Side-chain replacements in an antibody Fv designed against a bacterial nucleotidyltransferase domain

The surface covered by the binder runs along a helix, through an acidic turn and loop, and onto a strand with exposed hydrophobic side chains. It belongs to a bacterial nucleotidyltransferase domain-containing protein, of which the sequence here may be a single domain. All structures and outcomes below come from computational prediction, and none is a laboratory measurement.

Target sequence: MIGLSQKELEILKEVFKKFDNIKEVILFGSRALGKHRPSSDIDLAIKGNVDINTLSKLKFTLEEDTNLPYFFDVVIYDNLDNLELKKHIDEFGKRIL

Starting Fv: VH: QVQLLESGAVLARPGTSVKISCKASGFTSKYPIMHWVKQRPGQGLEWIGGNKVNNGATMYDPKFQGRVTITADTSTSTVFMELSSLRSEDTAVYYCAREENGAFAYWGQGTLVTVSS VL: DIQMTQSPSSLSASVGDRVTITCKASQDIYNILSWYQQKPEKAPKSLIYYASKLKDGVPSRFSGSGSGTDYTLTISSLQPEDFATYYCLQLTSSPLTFGGGTKVEIK

The predicted pose of the binder on its target:
């Protein structure tokens, strides 16, 4: 449905568990709409007591410390100024944490 | 001692292909991410694409879409970039770079590709 | 695609001057920005990662700052070996994009 195997989702969730200040992770973008290609990036919005340091550490943990065959785009939901993007996340985002 | 060593300079004709290599040594990272960067004479730096070496995941700048293929041989710690349908504007130095901590921390020495008429 | 606008394109300075180079992104890049130095006929060399963190072995006269869309590289007291071209790079999303470069020349 979002193009991730059960094993891949488990790897993602194990990474998220290392960050006690992340309360929610919401997958959005083409994968949330079902319009993705197998090589599409994974777009993640994070919520909680999170800042830019949390974002960068999460992104590069996912990319450099796992063998997941994806690149990740991570945003902090509460820092978004783009109302169209916030609306997309609210309407079509899929909570994975 | 960490090092990225690129293959030698290439003289090519328009419409042909070139394949250049970048051999990594001295690195201990388990999941290397490698990139290729173009620089035309007297011009700035331009990202071409990159790959996750161990699983083959790739990303490309759309400007090179369909003409570039990035591959790897994990047994030799070598990545390759093949550029096809060569044009005069492909005359450039091509760098490989290794990503660490969200930066291109290590760079090869560059490979000059000259496309002559 | 994220556009990176680097300014100035060139500048002239004297040894000892404070030099400031800016990069402006077309959207928030969450401090996932790095700075590079390139001398003629040489590969680029990494200076700064995560907008403000100094790579090991880089002199402390180099610093990075900024957030959101606006980022700055500062050389607090320019030295003879600092005459080079400087580039920023955003690594927030594909395609990865460099700024246009800033050539720092001796006055």

Binder residues are marked HC (heavy chain) or LC (light chain), and unmarked residues belong to the target. Numbering is sequential along each chain and follows no antibody scheme. Each trial is compared with the working design, the best one so far, which is initially the starting Fv.

Trial 1 makes the replacement HC E100S in CDR-H3, where the glutamate only grazes Glu64. Predicted binding is weaker, and the replacement is dropped. Serine grazes Glu64 too, so the contacts do not explain the loss.

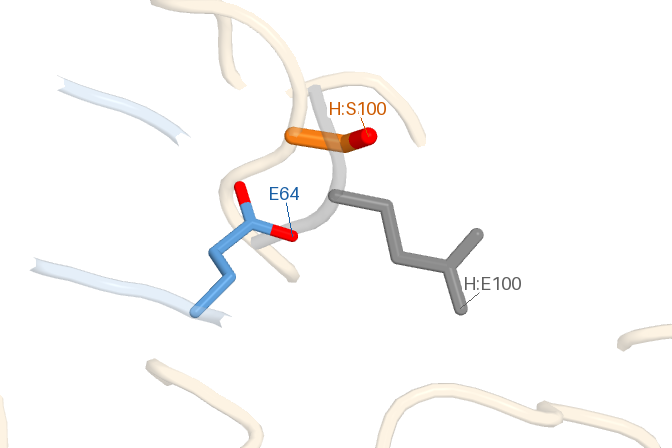
HC E100S beside Glu64, with the old side chain in gray, the new one in orange and target residues in blue. Here and below, any dashes link polar atoms that lie close in one sampled model; only those that persist from model to model count as bonds in the text.

Trial 2 tests HC N55F in CDR-H2. The asparagine hydrogen-bonds to Asn67 and to the backbone of Asn67 and Leu68, and rests against Pro69. Predicted affinity decreases sharply. The variant has no reliable modelled pose, probably because a bulky ring cannot replace the amide's hydrogen bonds to this loop.

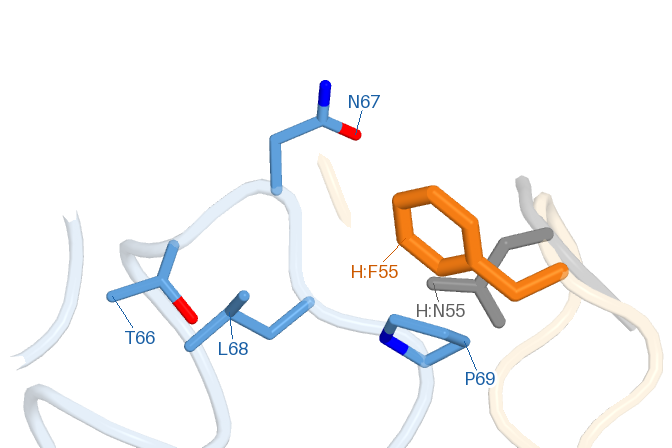
HC N55F with Thr66, Asn67, Leu68 and Pro69.

Trial 3 introduces HC Y31R in CDR-H1, where the tyrosine lies against Glu64, Asp65, Thr66 and Asn67. The replacement is predicted to be very harmful. No dependable pose emerges. Although a positive charge might seem suited to this acidic stretch, the result suggests that a flat aromatic face matters more.

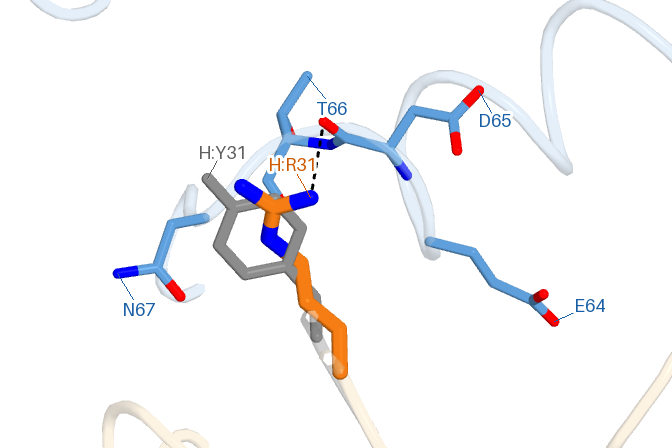
HC Y31R with the target stretch from Glu64 to Asn67.

Trial 4 makes LC Y30W in CDR-L1, where the tyrosine contacts Leu55 and Val75. Predicted binding is stronger, and the variant becomes the working design. Tryptophan keeps those contacts and also reaches Ile52, Ile76, Asn79 and Leu80. Its larger ring system probably buries more of this mostly hydrophobic patch.

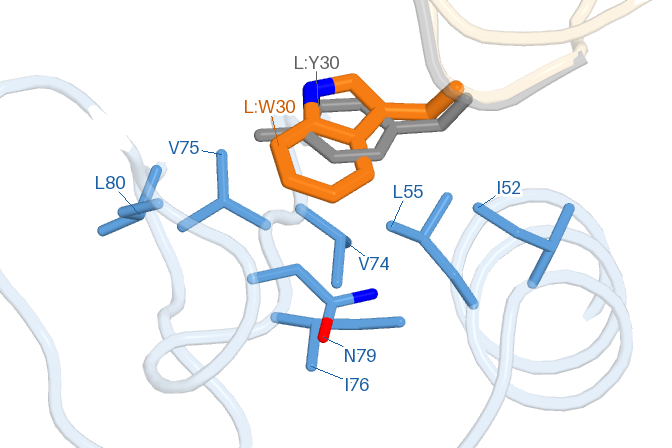
LC Y30W with Ile52, Leu55, Val75, Ile76, Asn79 and Leu80.

Trial 5 tests LC L91I in CDR-L3, at a leucine in marginal contact with Lys59 and Phe60. Predicted binding is reduced, so leucine stays. Isoleucine brushes only Lys59. Branching close to the backbone may suit this loop poorly, but such faint contacts offer little explanation.

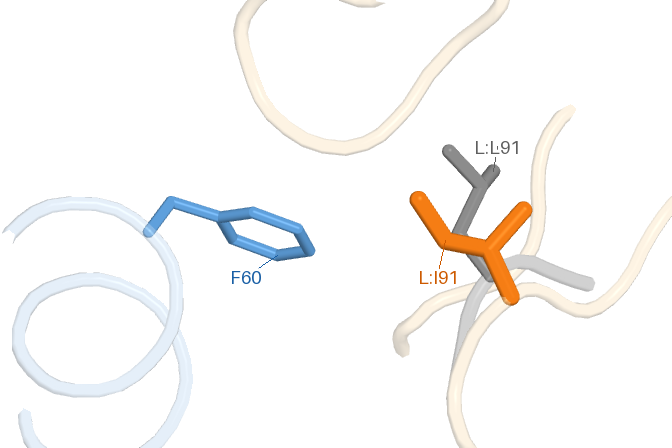
LC L91I near Phe60.

Trial 6 combines HC I33N with LC T92E. HC Ile33, in CDR-H1, sits against Glu63 and Glu64, while the backbone of LC Thr92, in CDR-L3, hydrogen-bonds to Lys59. Predicted affinity decreases greatly. The complex cannot be placed with confidence. Lost nonpolar packing or added negative charge near a largely acidic surface could be responsible, and the two cannot be separated.

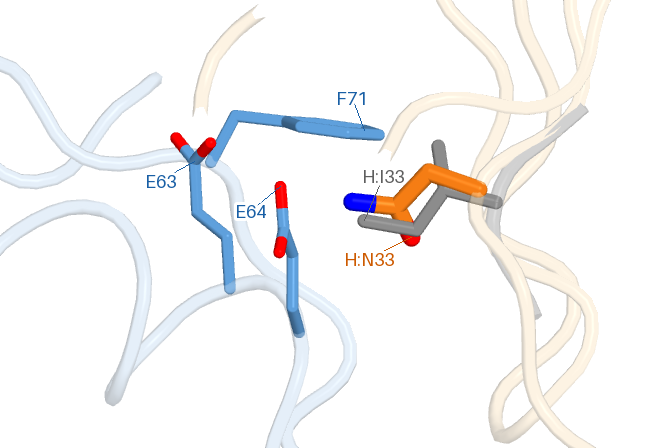
HC I33N with Glu63, Glu64 and Phe71, the variant overlaid on the earlier design's pose.

Trial 7 introduces HC A57F in CDR-H2, where the alanine's methyl group meets Pro69. Predicted binding is much weaker. The variant lacks a credible pose, which suggests there is too little room for a ring beside the target loop.

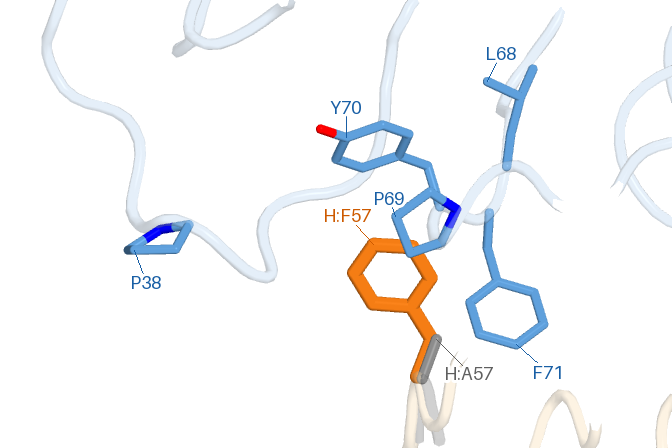
HC A57F with Leu68, Pro69, Tyr70 and Phe71, the variant overlaid on the earlier design's pose.

Trial 8 pairs HC Y31N with HC N55E. The tyrosine covers Glu64 through Asn67, and the asparagine hydrogen-bonds to Asn67 and Leu68 beside Pro69. Together the replacements are predicted to be very harmful. Again no reliable pose is found. Asparagine lacks the tyrosine's broad face and the glutamate side chain cannot donate hydrogen bonds to backbone carbonyls, so either could contribute.

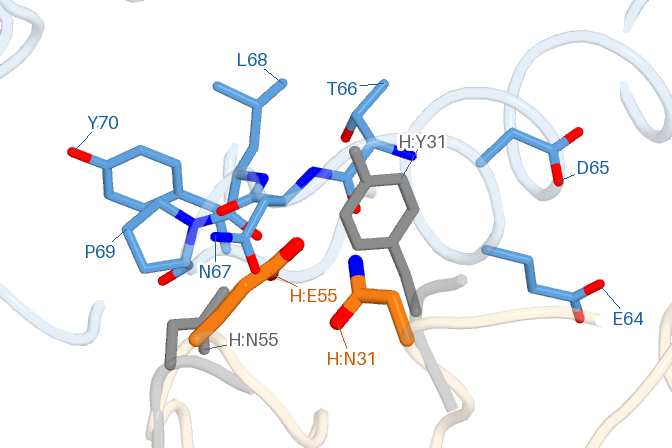
HC Y31N and HC N55E with Glu64 through Tyr70, the variant overlaid on the earlier design's pose.

Trial 9 combines HC A57V with LC I32V. The alanine touches Pro69, and the CDR-L1 isoleucine lies on the helix at Leu55, Lys59 and Phe60. Predicted binding is greatly reduced. Despite the conservative chemistry, the variant has no dependable pose. Valine may crowd the first site, underfill the second, or both.

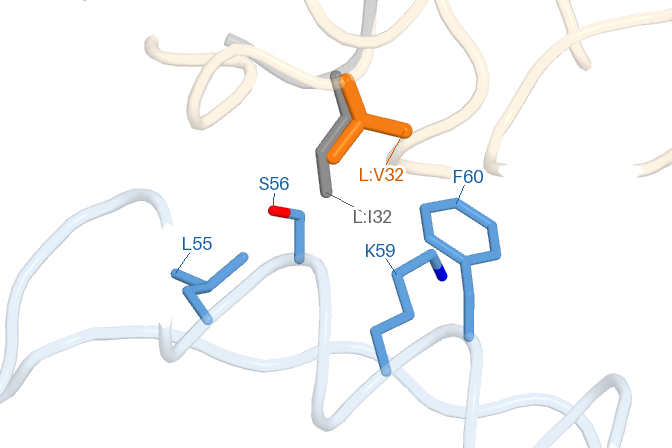
LC I32V with Leu55, Ser56, Lys59 and Phe60, the variant overlaid on the earlier design's pose.

Trial 10 tests LC I32E alone, replacing the same isoleucine against Leu55, Lys59 and Phe60. Predicted affinity decreases steeply. No pose is established with confidence. The site probably needs hydrophobic bulk, and the nearby charge of Lys59 does not appear to compensate for burying a carboxylate.

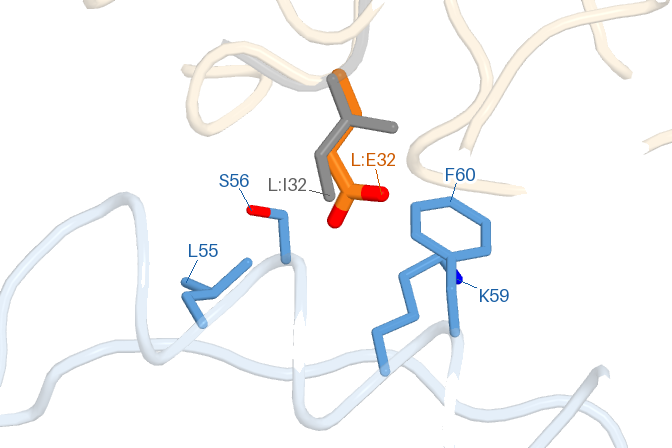
LC I32E with Leu55, Ser56, Lys59 and Phe60, the variant overlaid on the earlier design's pose.

Trial 11 makes HC E99Q in CDR-H3. The glutamate touches Glu64 and holds its negative charge close to both Glu63 and Glu64. Predicted binding is improved, and the replacement joins LC Y30W in the working design. Glutamine hydrogen-bonds to Glu64, so a similarly sized amide probably turns repulsion into attraction. The gain comes even though HC Lys52 loses its packing with Glu63 and its bond to the Tyr70 backbone, and LC Trp30 leaves Ile52.

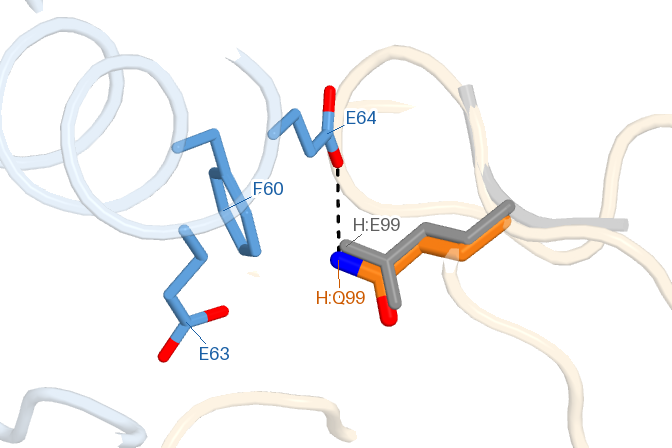
HC E99Q with Phe60, Glu63 and Glu64.

Trial 12 pairs HC Y31D with LC S94A. The tyrosine spans Glu64 through Asn67, whereas the CDR-L3 serine only skims Asp41. Predicted binding is far weaker, and neither replacement is kept. Aspartate makes only faint contact with Glu64, Thr66 and Asn67, alanine has no steady partner, and HC Asn55 loses a hydrogen bond to Asn67. HC Lys52 recovers its lost contacts and HC Ile33 reaches Phe71, without offsetting this. Exchanging a ring for an acid beside acidic residues is the likelier cause, though it is not isolated.

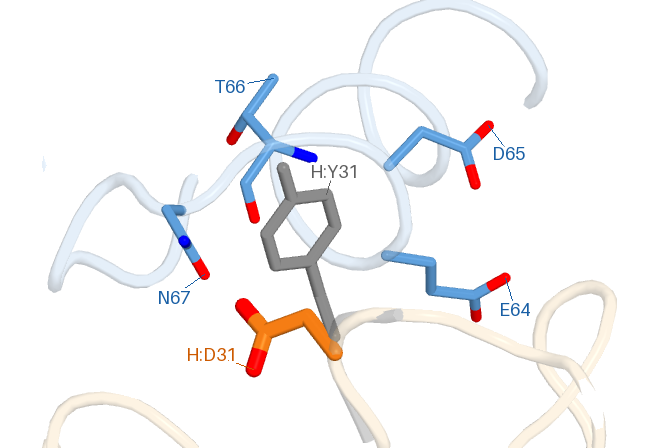
HC Y31D with Glu64, Asp65, Thr66 and Asn67.

Trial 13 combines HC G102N with LC L91N. The CDR-H3 glycine hydrogen-bonds to Glu64 through its backbone, and the leucine lightly touches Lys59 and Phe60. Predicted affinity increases, and both replacements enter the working design. HC Asn102 keeps the backbone bond, adds hydrogen bonds to Glu63 and Glu64, and leans on Lys59, while the backbone of LC Asn91 bonds to Lys59. Nearby, HC Lys52 regains its Glu63 and Tyr70 contacts and HC Ile33 trades Glu64 for Phe71, while HC Asn55 loses the Asn67 backbone and LC Ile32 loses Phe60. The richer polar network on the helix plausibly explains the gain, which belongs to the pair.

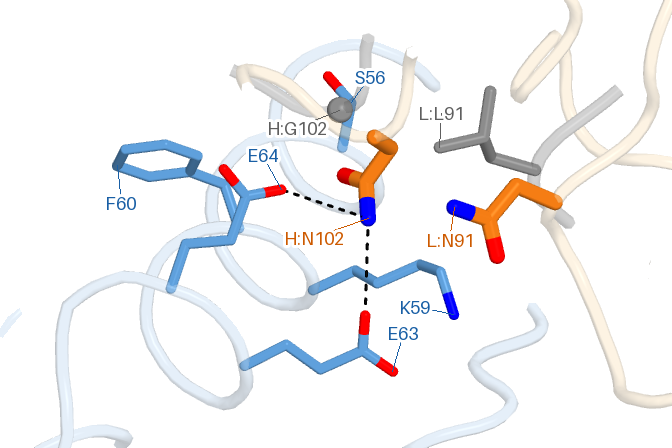
HC G102N and LC L91N with Ser56, Lys59, Phe60, Glu63 and Glu64.

Trial 14 tests HC I33V, at an isoleucine now touching Glu63 and Phe71. Predicted binding is essentially unchanged, and the working design keeps isoleucine. Valine retains Phe71 but not Glu63, and HC Lys52 adds a hydrogen bond to the Leu62 backbone. A slightly smaller nonpolar side chain seems sufficient here.

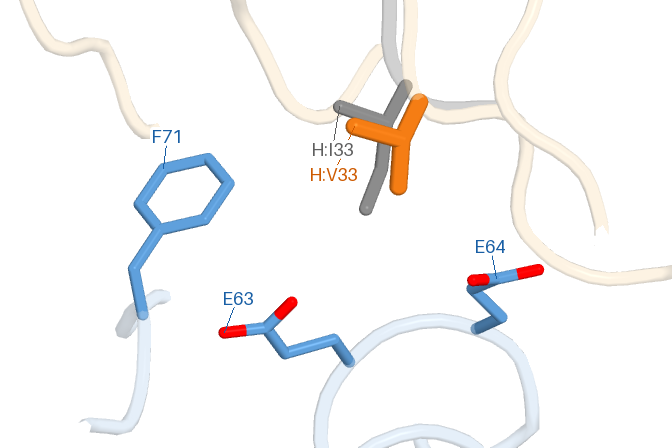
HC I33V with Glu63, Glu64 and Phe71.

Trial 15 introduces HC Y31F at the tyrosine lying along Glu64 through Asn67. The replacement is predicted to be harmless but brings no clear gain, so tyrosine stays. Phenylalanine covers the same residues. Taken with the arginine, asparagine and aspartate variants, this suggests that the ring matters and the hydroxyl is dispensable.

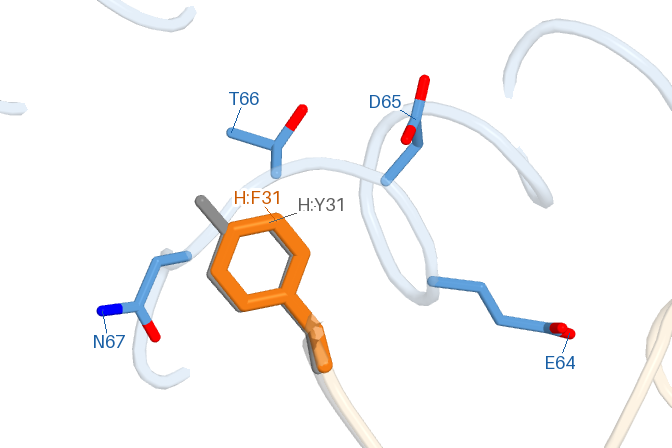
HC Y31F with Glu64, Asp65, Thr66 and Asn67.

Trial 16 pairs HC Q99R with LC S93N. The glutamine touches and hydrogen-bonds to Glu64, and the CDR-L3 serine brushes Asp41 and Asp73. Predicted binding is greatly reduced, and the pair is discarded. Arginine forms a salt bridge with Glu63 and asparagine bonds to Asp73. However, HC Asn102 loses its bond to Glu63, LC Trp30 loses Ile76, and LC Ile32 loses Ser56. The long arginine may disturb the existing network, although the asparagine's part is unknown.

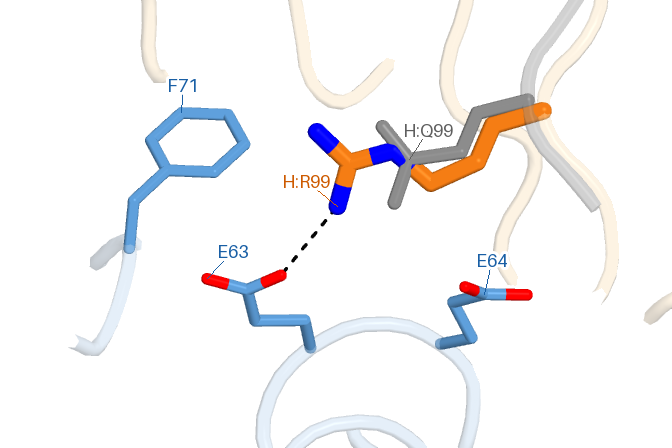
HC Q99R with Glu63, Glu64 and Phe71.

Trial 17 combines LC N31I with LC N91F. The first asparagine, in CDR-L1, contacts Ile52, and the second bonds to Lys59 through its backbone. Predicted affinity decreases, so both asparagines remain. The new residues preserve those interactions, but LC Trp30 loses Ile52 and HC Ile33 shifts from Glu63 to Glu64, while HC Asn55 regains the Asn67 backbone. The added hydrophobic bulk finds no new partner and may displace its neighbours, but neither replacement can be singled out.

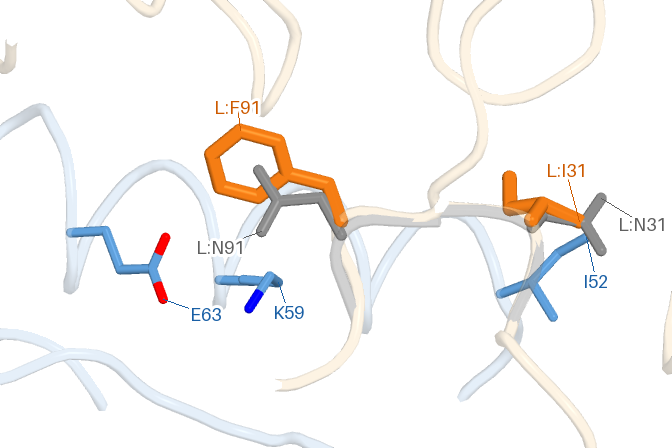
LC N31I and LC N91F with Ile52, Lys59 and Glu63.

Trial 18 makes HC M59P in CDR-H2, where the methionine rests on Phe71. Predicted binding is about the same, and methionine is retained. Proline also meets Phe71. HC Lys52 gives up its Glu63 packing and Tyr70 bond, while HC Ile33 gains Glu64, HC Asn55 bonds to the Asn67 backbone, and the LC Ser94 backbone bonds to Asp41. These shifts may roughly cancel.

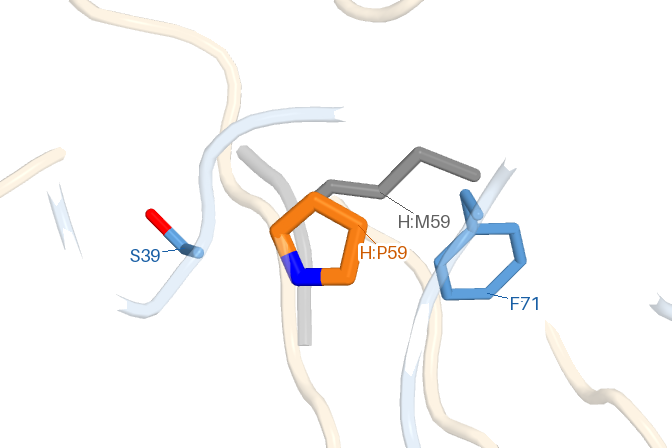
HC M59P with Ser39 and Phe71.

The best design overall is the one from trial 13, carrying HC E99Q, HC G102N, LC Y30W and LC L91N. Its predicted binding is much stronger than that of the starting Fv, and its interface is modelled with confidence.

Final Fv: VH: QVQLLESGAVLARPGTSVKISCKASGFTSKYPIMHWVKQRPGQGLEWIGGNKVNNGATMYDPKFQGRVTITADTSTSTVFMELSSLRSEDTAVYYCARQENNAFAYWGQGTLVTVSS VL: DIQMTQSPSSLSASVGDRVTITCKASQDIWNILSWYQQKPEKAPKSLIYYASKLKDGVPSRFSGSGSGTDYTLTISSLQPEDFATYYCLQNTSSPLTFGGGTKVEIK

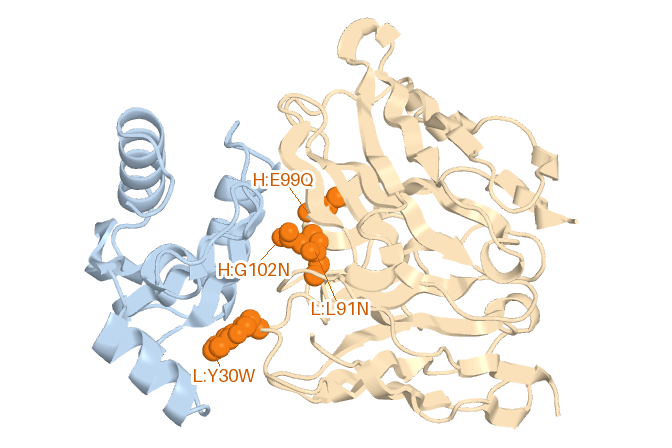
The final complex, with the target in pale blue, the binder in pale orange and side chains that differ from the start as orange spheres.

On this target, the predictions favor nonpolar packing on either side of a polar centre. The patch around Ile52, Leu55, Val75, Ile76 and Leu80 suits a large aromatic at LC position 30, with tryptophan preferred to tyrosine, and the adjoining helix suits isoleucine at LC position 32. In the centre, Glu63 and Glu64 favor neutral amides that donate hydrogen bonds, as in HC Gln99 and HC Asn102. The latter is supported only together with LC Asn91, whose backbone joins that of LC Thr92 in holding Lys59.

Beyond the helix, the predictions favor tyrosine or phenylalanine at HC position 31 against Glu64 through Asn67, asparagine at HC position 55 for the loop's hydrogen bonds, and a small alanine at HC position 57 beside Pro69. HC Lys52 bonds to the target backbone here, though no trial replaces it. Phe71 is more tolerant, accepting isoleucine or valine at HC position 33 and methionine or proline at HC position 59.

The predictions argue against an acid at HC position 99 or LC position 32, loss of the ring at HC position 31, and bulky side chains at HC positions 55 and 57. They also caution against relying on charge complementarity alone, since both variants that put arginine by the acidic stretch have far weaker predicted binding. Even lightly contacting residues need care, as the predicted losses with HC E100S and LC L91I show.